# Designing a minibinder against a TonB C-terminal domain-containing protein

How can a small protein satisfy backbone hydrogen bonds, cover greasy side chains and accommodate charges all at once? That is the problem posed by this site on a TonB C-terminal domain-containing protein from Sphingobacterium spiritivorum, where a strand edge lies alongside hydrophobic helices and scattered lysines. All structures and binding effects here are computed, not measured.

Target sequence: MSIKHYFMKLKAYFLILILFAVVNSSFTQQSDSHPSFMKFKFSFLDNFKYPSELKDRGISTITLMLVKFNNDGTVKEIKFSDSALQQFVDEIHRVKDKIEFKYIYNDVTKIDKEARVVLIPIQIDVEKTGISGHLPQIMEADQQNLYNFSGKPVSGNYHIYPMLYILSVKLSR

Starting binder, 80 residues: DEDDDDFFVRVTDDEDDDDDLDIVVQGRSKNGIRNAIEVLAAIFNDDDPERWAQRVASLSPSARALLLKLVQSVIAAEAQ

Predicted structure:
């Protein structure tokens, strides 16, 4: 039996309830310091597809993406900390020319005009239906390698950008 | 001109199973995202509107806004 017609009736009822229940309560964290973060996130998510091999195996990613910019705001180099799996890295490189990294450059240079090196923390959690609380397991090696680049802990002058947190879930009924 | 608070939500049918939905969500709060997804899943698996309303009422305001966007995205995906 298709659930689509049943769900359509329920959705209309819940849309009305949710619209009346939604209250403008905020907890704004530091979003004002990075006003283009949402635009960057949308460009990233419109193009990036979590590798199906990792998704099907339920393998999550946590890493630091290091982006170096040229003086004109174009991307000079993209690196990942040692916790990133190669399939993840390959997907970023596949779409890197479609991702609007200029939004990051614009945000950080407003804070520090000489900023050219930015760390973007990325966490992508993959789980099958999240009804009860299995958090995806981050591999122990990923935790140990999160801050290492080629075996060495990250050091130097960096602007740390807000974390890009993504949940990828498959829901079944 | 401010901001921000928009969530990214993408809902697509799973190619392998017509009853599965692939959902990708981005937002600021890991717990808020998980709580909204748990309510959506409960709605899929429970026909009691009183329990849905109780679950919705327990969400933070931002998680409710996310749930609204999730529901809208599911409707759009199923209307194709």
């Amino acid at each position: 039996m298709s659930i689509k017609h049943y769900f359509m009736k329920l959705k209309a009822y819940f849309l009305i309830l949710i619209l009346f229940a939604v209250v403008n309560s905020s907890f704004t964290q530091q979003s004002d310091s990075h006003p283009s973060f949402m635009k960057f996130k949308f460009s990233f998510l419109d193009n990036f597809k979590y590798p199906s091999e990792l998704k099907d195996r339920g393998i999550s990613t946590i890493t630091l993406m290091l982006v170096k910019f040229n003086n004109d705001g174009t991307v000079k180099e993209i690196k990942f900390s040692d916790s990133a799996l190669q399939q993840f890295v390959d997907e970023i490189h596949r779409v890197k020319d479609k991702i609007e990294f200029k939004y990051i450059y614009n945000d950080v240079t407003k804070i520090d005009k000489e900023a050219r090196v930015v760390l973007i923390p990325i966490q992508i959690d993959v789980e099958k239906t999240g009804i009860s609380g299995h958090l995806p397991q981050i591999m122990e090696a990923d935790q140990q390698n999160l801050y290492n680049f080629s075996g060495k802990p990250v050091s130097g002058n960096y602007h740390i950008y807000p974390m890009l947190y993504i949940l990828s879930v498959k829901l079944s009924r | 001109d401010e901001d921000d608070d928009d969530f990214f939500v993408r809902v697509t049918d799973d190619e392998d199973d017509d009853d599965d939905l692939d959902i990708v969500v981005q937002g600021r709060s890991k717990n808020g995202i998980r709580n909204a997804i748990e309510v959506l899943a409960a709605i899929f698996n429970d026909d009691d509107p009183e329990r849905w309303a109780q679950r919705v009422a327990s969400l933070s305001p931002s998680a409710r806004a996310l749930l609204l966007k999730l529901v809208q995205s599911v409707i759009a995906a199923e209307a194709q």

The binder's second strand pairs with target L167, V169 and L171. Its first strand meets target F42 and L45, while its helices cover more of the target's nonpolar surface. Each step mutates the reference, meaning the best binder so far.

## Step 1: D47→I

What consequence does D47→I have for binding?

Prediction: Binding becomes weaker. D47, in a binder loop, hydrogen-bonds to target Y6 and rests against it. Isoleucine cannot make that side-chain bond and finds no lasting partner, which may explain the loss. D47 stays.

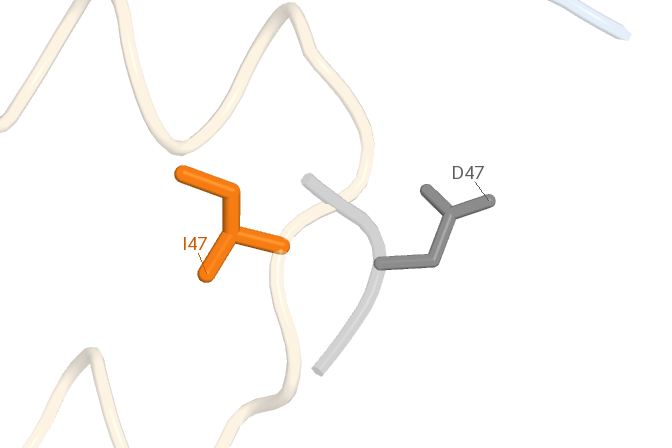
D47→I, with the old binder overlaid on the new pose and no target residue near enough to draw; close-ups show old side chains in gray, new ones in orange and target residues in blue. In every panel, a dashed line is a polar contact in that particular model; the description keeps to bonds found in a majority of the models.

## Step 2: L67→N

Does L67→N reduce binding?

Prediction: Yes, sharply. L67, on the binder's third helix, lies against target I18. The mutant cannot be placed reliably, so its contacts are unknown, but a polar amide is probably a poor substitute beside this hydrophobic helix. L67 is kept.

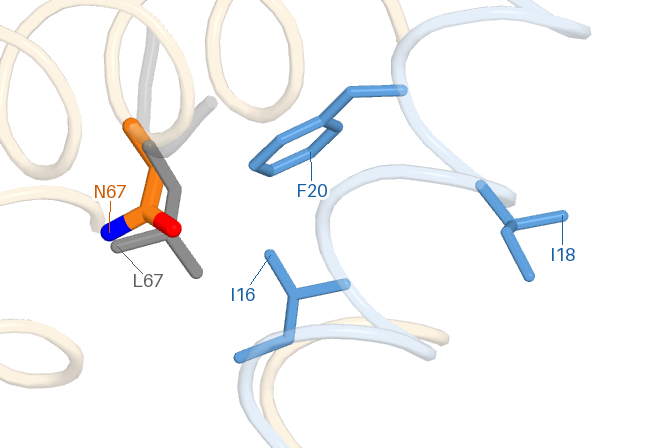
L67→N with target I16, I18 and F20.

## Step 3: E78→L

If E78→L is introduced, what happens to binding?

Prediction: Binding decreases. E78, near the end of the third helix, touches target F7. Leucine might seem a natural partner for an aromatic ring, yet the modelled complex becomes too uncertain to show what it does. The glutamate remains.

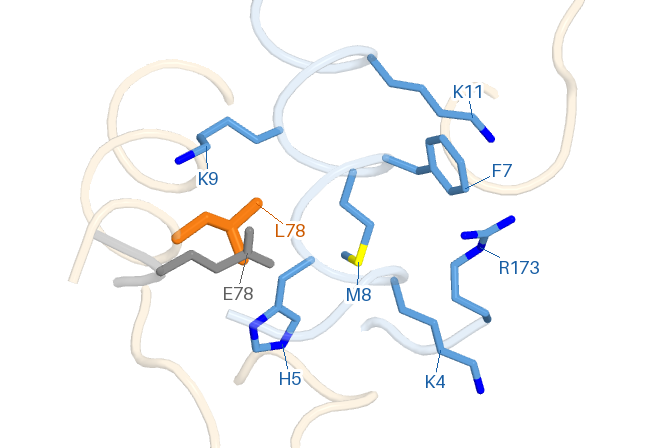
E78→L with nearby target residues including H5, F7 and R173.

## Step 4: F7→N/F8→Y

How does F7→N/F8→Y affect binding?

Prediction: Binding weakens. Both positions are in the binder's first strand. Position 7 only grazes target M38 and F42, before and after. Y8 preserves the packing against target F42 and L45, and its hydroxyl adds a hydrogen bond to target D46. These local contacts do not explain the decline, and neither mutation can be blamed alone. Both are dropped.

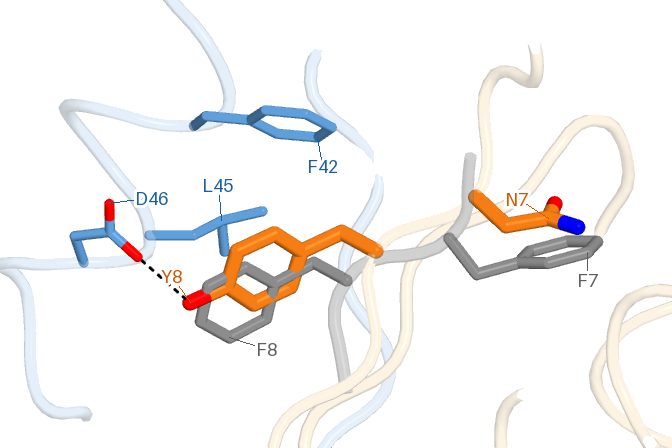
F7→N/F8→Y with target F42, L45 and D46.

## Step 5: V74→E

Does V74→E weaken binding?

Prediction: No, binding roughly holds. This third-helix position trades nonpolar contact with target F7 for a salt bridge to target R173. The gain and loss may cancel, and the reference keeps valine.

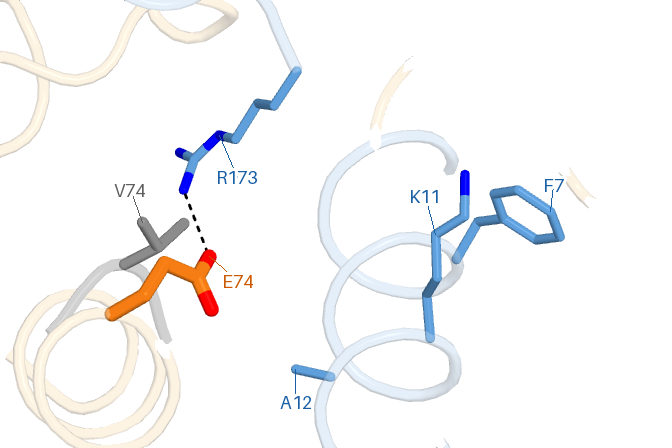
V74→E with target F7, K11, A12 and R173.

## Step 6: R10→Y

Suppose we introduce R10→Y. What happens to binding?

Prediction: Binding falls steeply. R10 reaches from the first strand to hydrogen-bond with the backbone of target L45. Tyrosine lacks arginine's flexibility and multiple donors, so it may miss that bond, though the mutant's pose is too uncertain to tell. R10 stays.

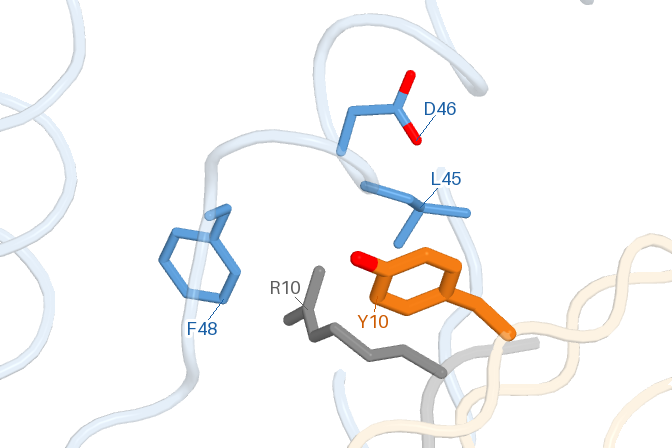
R10→Y with target L45, D46 and F48.

## Step 7: D3→E/D19→N

What consequence does D3→E/D19→N have for binding?

Prediction: Essentially none. Binder loop position 3 has no stable target contact with either acid. Loop residue D19 only brushes the target's C-terminus, whereas N19 forms a backbone-to-backbone hydrogen bond with target R173. The extra bond brings no clear benefit, and neither mutation is retained.

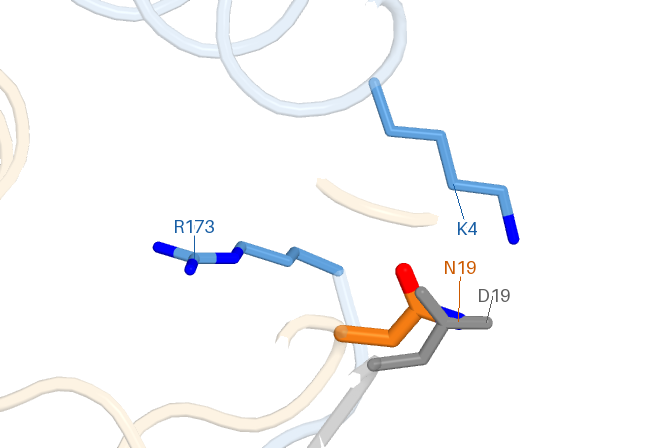
D19→N with target K4 and R173.

## Step 8: F8→M

Does F8→M reduce binding?

Prediction: No, it increases it. Methionine keeps this first-strand position against target F42 and L45 and also reaches target M38 and K41. Its flexible chain may follow the helix surface more closely than phenylalanine does. Elsewhere, binder G27 gains a backbone hydrogen bond with target Y165. M8 enters the reference.

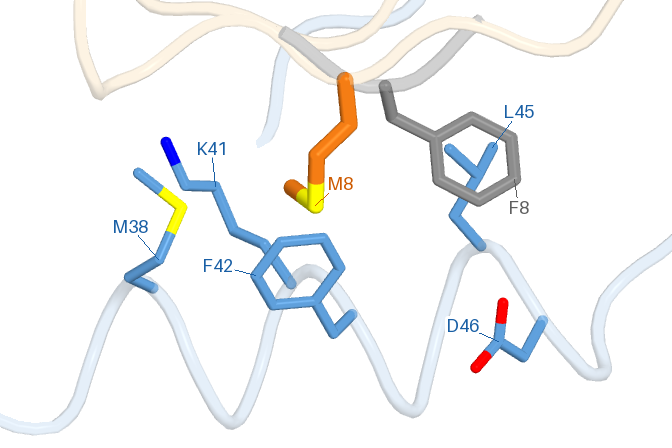
F8→M with target M38, K41, F42, L45 and D46.

## Step 9: Q26→S

What happens to binding with Q26→S?

Prediction: Binding increases. Q26, in the binder's second strand, lies against target K41, L164 and I166. Serine gives up that packing but hydrogen-bonds to the backbone of target Y165. A short polar side chain seems well suited to securing this end of the strand pairing. S26 is carried forward.

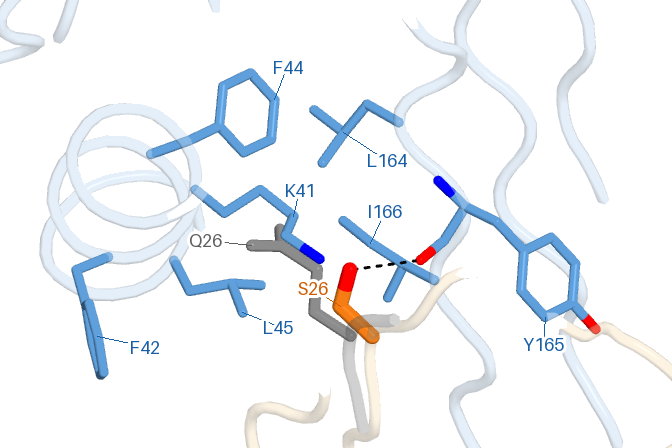
Q26→S with nearby target residues including K41, L164, Y165 and I166.

## Step 10: E78→A

What does E78→A do to binding?

Prediction: Binding becomes much weaker. In the current reference, E78 rests on target H5 and forms a salt bridge with target R173. Alanine makes only glancing contacts, and binder D13 and D18 also lose their bonds to target R173. Since leucine also fares worse here, the negative charge probably matters. E78 stays.

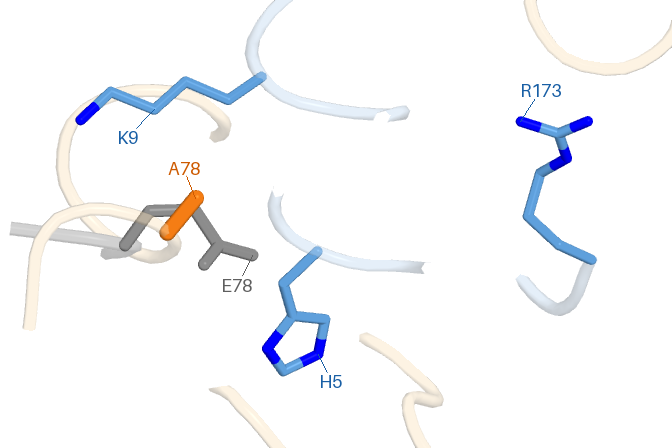
E78→A with target H5, K9 and R173.

## Step 11: M8→Y/K30→P

Does M8→Y/K30→P reduce binding?

Prediction: No, it strengthens it. Y8 gives up target M38 and K41, keeps target F42 and L45, and hydrogen-bonds to target D46. In the loop after the second strand, P30 loses lysine's hydrogen bond to target Q123 but still lies against target Y165. Proline may stiffen the loop, and the neighboring strand gains packing on target I166 and L167. Both mutations are kept, though their contributions cannot be separated.

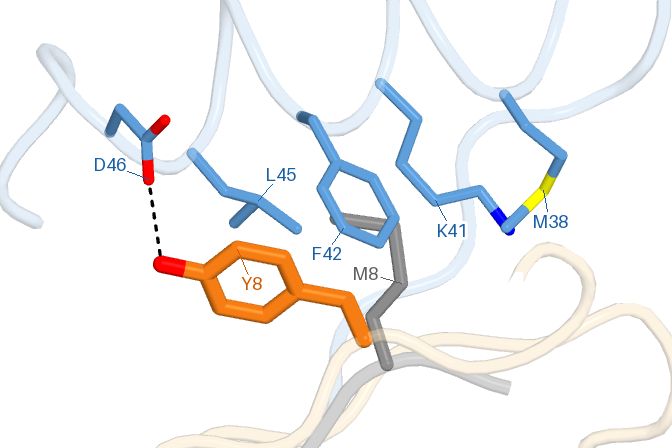
M8→Y with target M38, K41, F42, L45 and D46.

## Step 12: N35→D

If N35→D is introduced, what happens to binding?

Prediction: Binding increases. Neither residue at this first-helix position makes lasting contact with the target, so any effect is presumably indirect. Elsewhere, binder D5 and R28 settle against target F42 and M38, and the backbone of binder G27 hydrogen-bonds to target K41. D35 joins the reference.

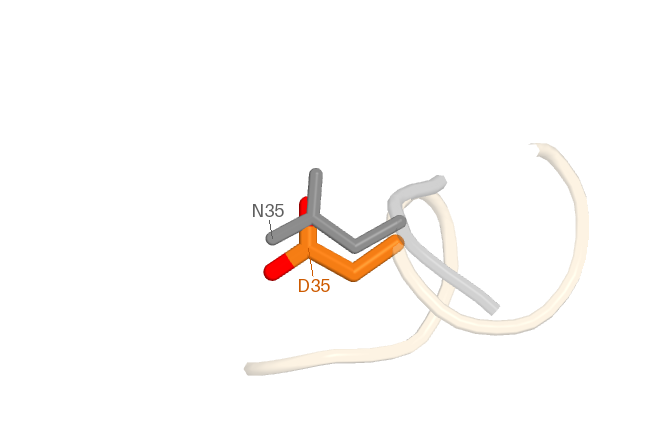
N35→D, with no target residue near enough to draw.

## Step 13: F7→N/Q72→R

What consequence does F7→N/Q72→R have for binding?

Prediction: Binding becomes weaker. Position 7 remains marginal to the interface, and third-helix position 72 has no steady partner either way. The binder's D5 and G27 contacts from step 12 disappear, as does a salt bridge from binder R28 to target D32. F7→N appears in two losing pairs, hinting that phenylalanine supports the binder's own structure, but it is never tested alone. Both mutations are discarded.

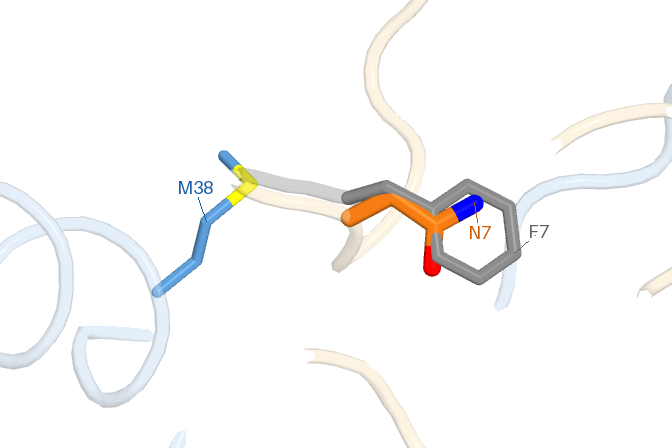
F7→N with target M38.

## Step 14: E38→S

Does E38→S weaken binding?

Prediction: No, binding is about the same. E38, on the first helix, touches target I131, and the shorter serine loses that contact. It appears dispensable, but with no clear gain the reference keeps E38.

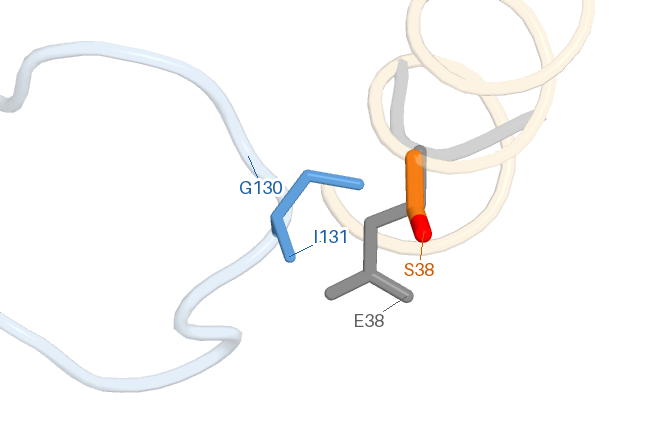
E38→S with target G130 and I131.

## Step 15: D5→A/P61→Y

Suppose we introduce D5→A/P61→Y. What happens to binding?

Prediction: Binding barely moves. In the binder's opening loop, A5 touches target F42 just as aspartate does. On the third helix, tyrosine reaches target F27, where proline has no stable partner. The pair offers no net benefit despite the added aromatic contact and is not adopted.

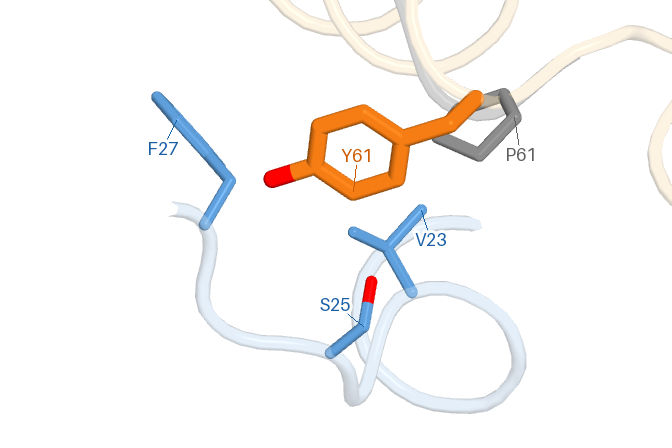
P61→Y with target V23, S25 and F27.

## Step 16: D3→K

How does D3→K affect binding?

Prediction: It is essentially unchanged. Neither side chain engages the target consistently, which probably explains why this loop position tolerates a charge reversal. D3 remains.

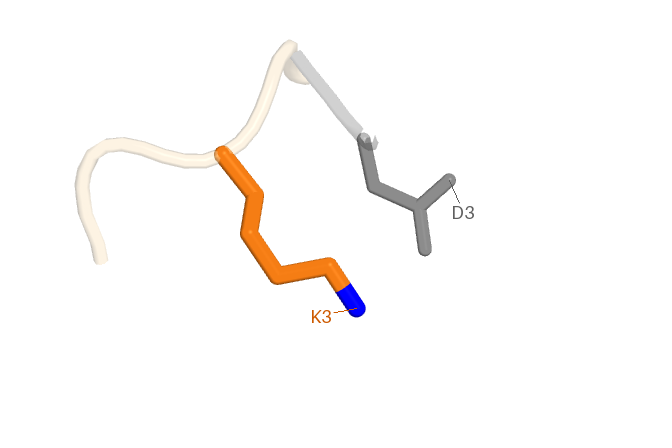
D3→K, with the old binder overlaid on the new pose and no target residue near enough to draw.

## Step 17: Y8→L/I33→L

Does Y8→L/I33→L reduce binding?

Prediction: Yes, greatly. L8 loses the hydrogen bond to target D46 but touches the same four residues as the earlier methionine. On the first helix, L33 keeps target Y165 but loses target L167, and binder D13 and L21 lose contact with target R173. Because methionine does well without the hydrogen bond, altered branching at position 33 is a plausible cause, although the pair leaves this unresolved. Neither mutation is kept.

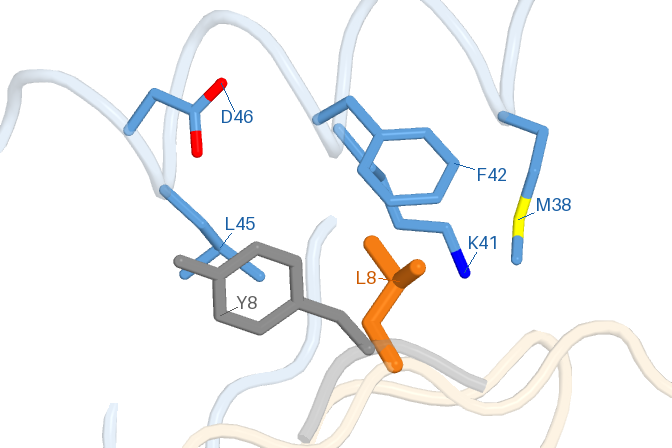
Y8→L with target M38, K41, F42, L45 and D46.

## The resulting design

The best design is the reference from step 12, carrying F8→Y/Q26→S/K30→P/N35→D. It is predicted to bind far better than the starting binder, with a confidently modelled interface.

Final sequence: DEDDDDFYVRVTDDEDDDDDLDIVVSGRSPNGIRDAIEVLAAIFNDDDPERWAQRVASLSPSARALLLKLVQSVIAAEAQ

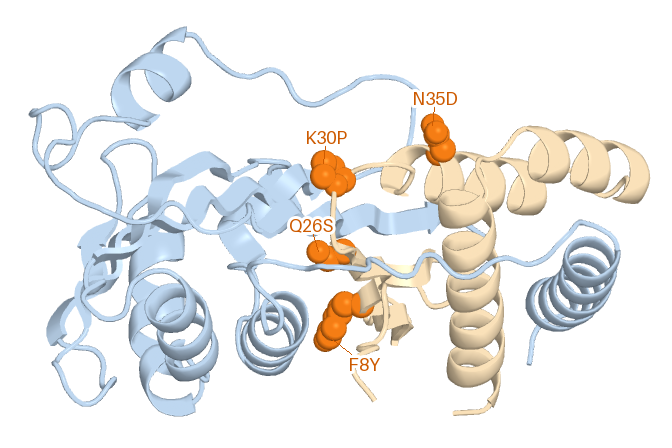
The final complex, with the target in pale blue, the binder in pale orange and side chains that differ from the start as orange spheres.

## What does this target want from a binder?

The predictions favor a strand, here binder L21, I23 and V25, paired with target L171, V169 and L167, followed by a small hydrogen-bonding serine at 26. Binder position 8 needs to cover target F42 and L45. Methionine improves on phenylalanine there, and tyrosine does well alongside P30. Hydrophobic helix residues, including binder I33, I37, W52 and V71, cover the target's strand and N-terminal helix.

Among charged binder residues, the predictions favor R10 for the backbone of target L45, E78 for target R173, and D47, which pairs with target K11 in the final model. Aspartate at 35 is favored without direct contact.

They argue against asparagine at 67, tyrosine at 10 and nonpolar replacements at 47 or 78, and suggest caution with F7→N and the Y8→L/I33→L pair. Binder positions 3 and 38 appear tolerant, and adding a contact does not by itself ensure stronger predicted binding.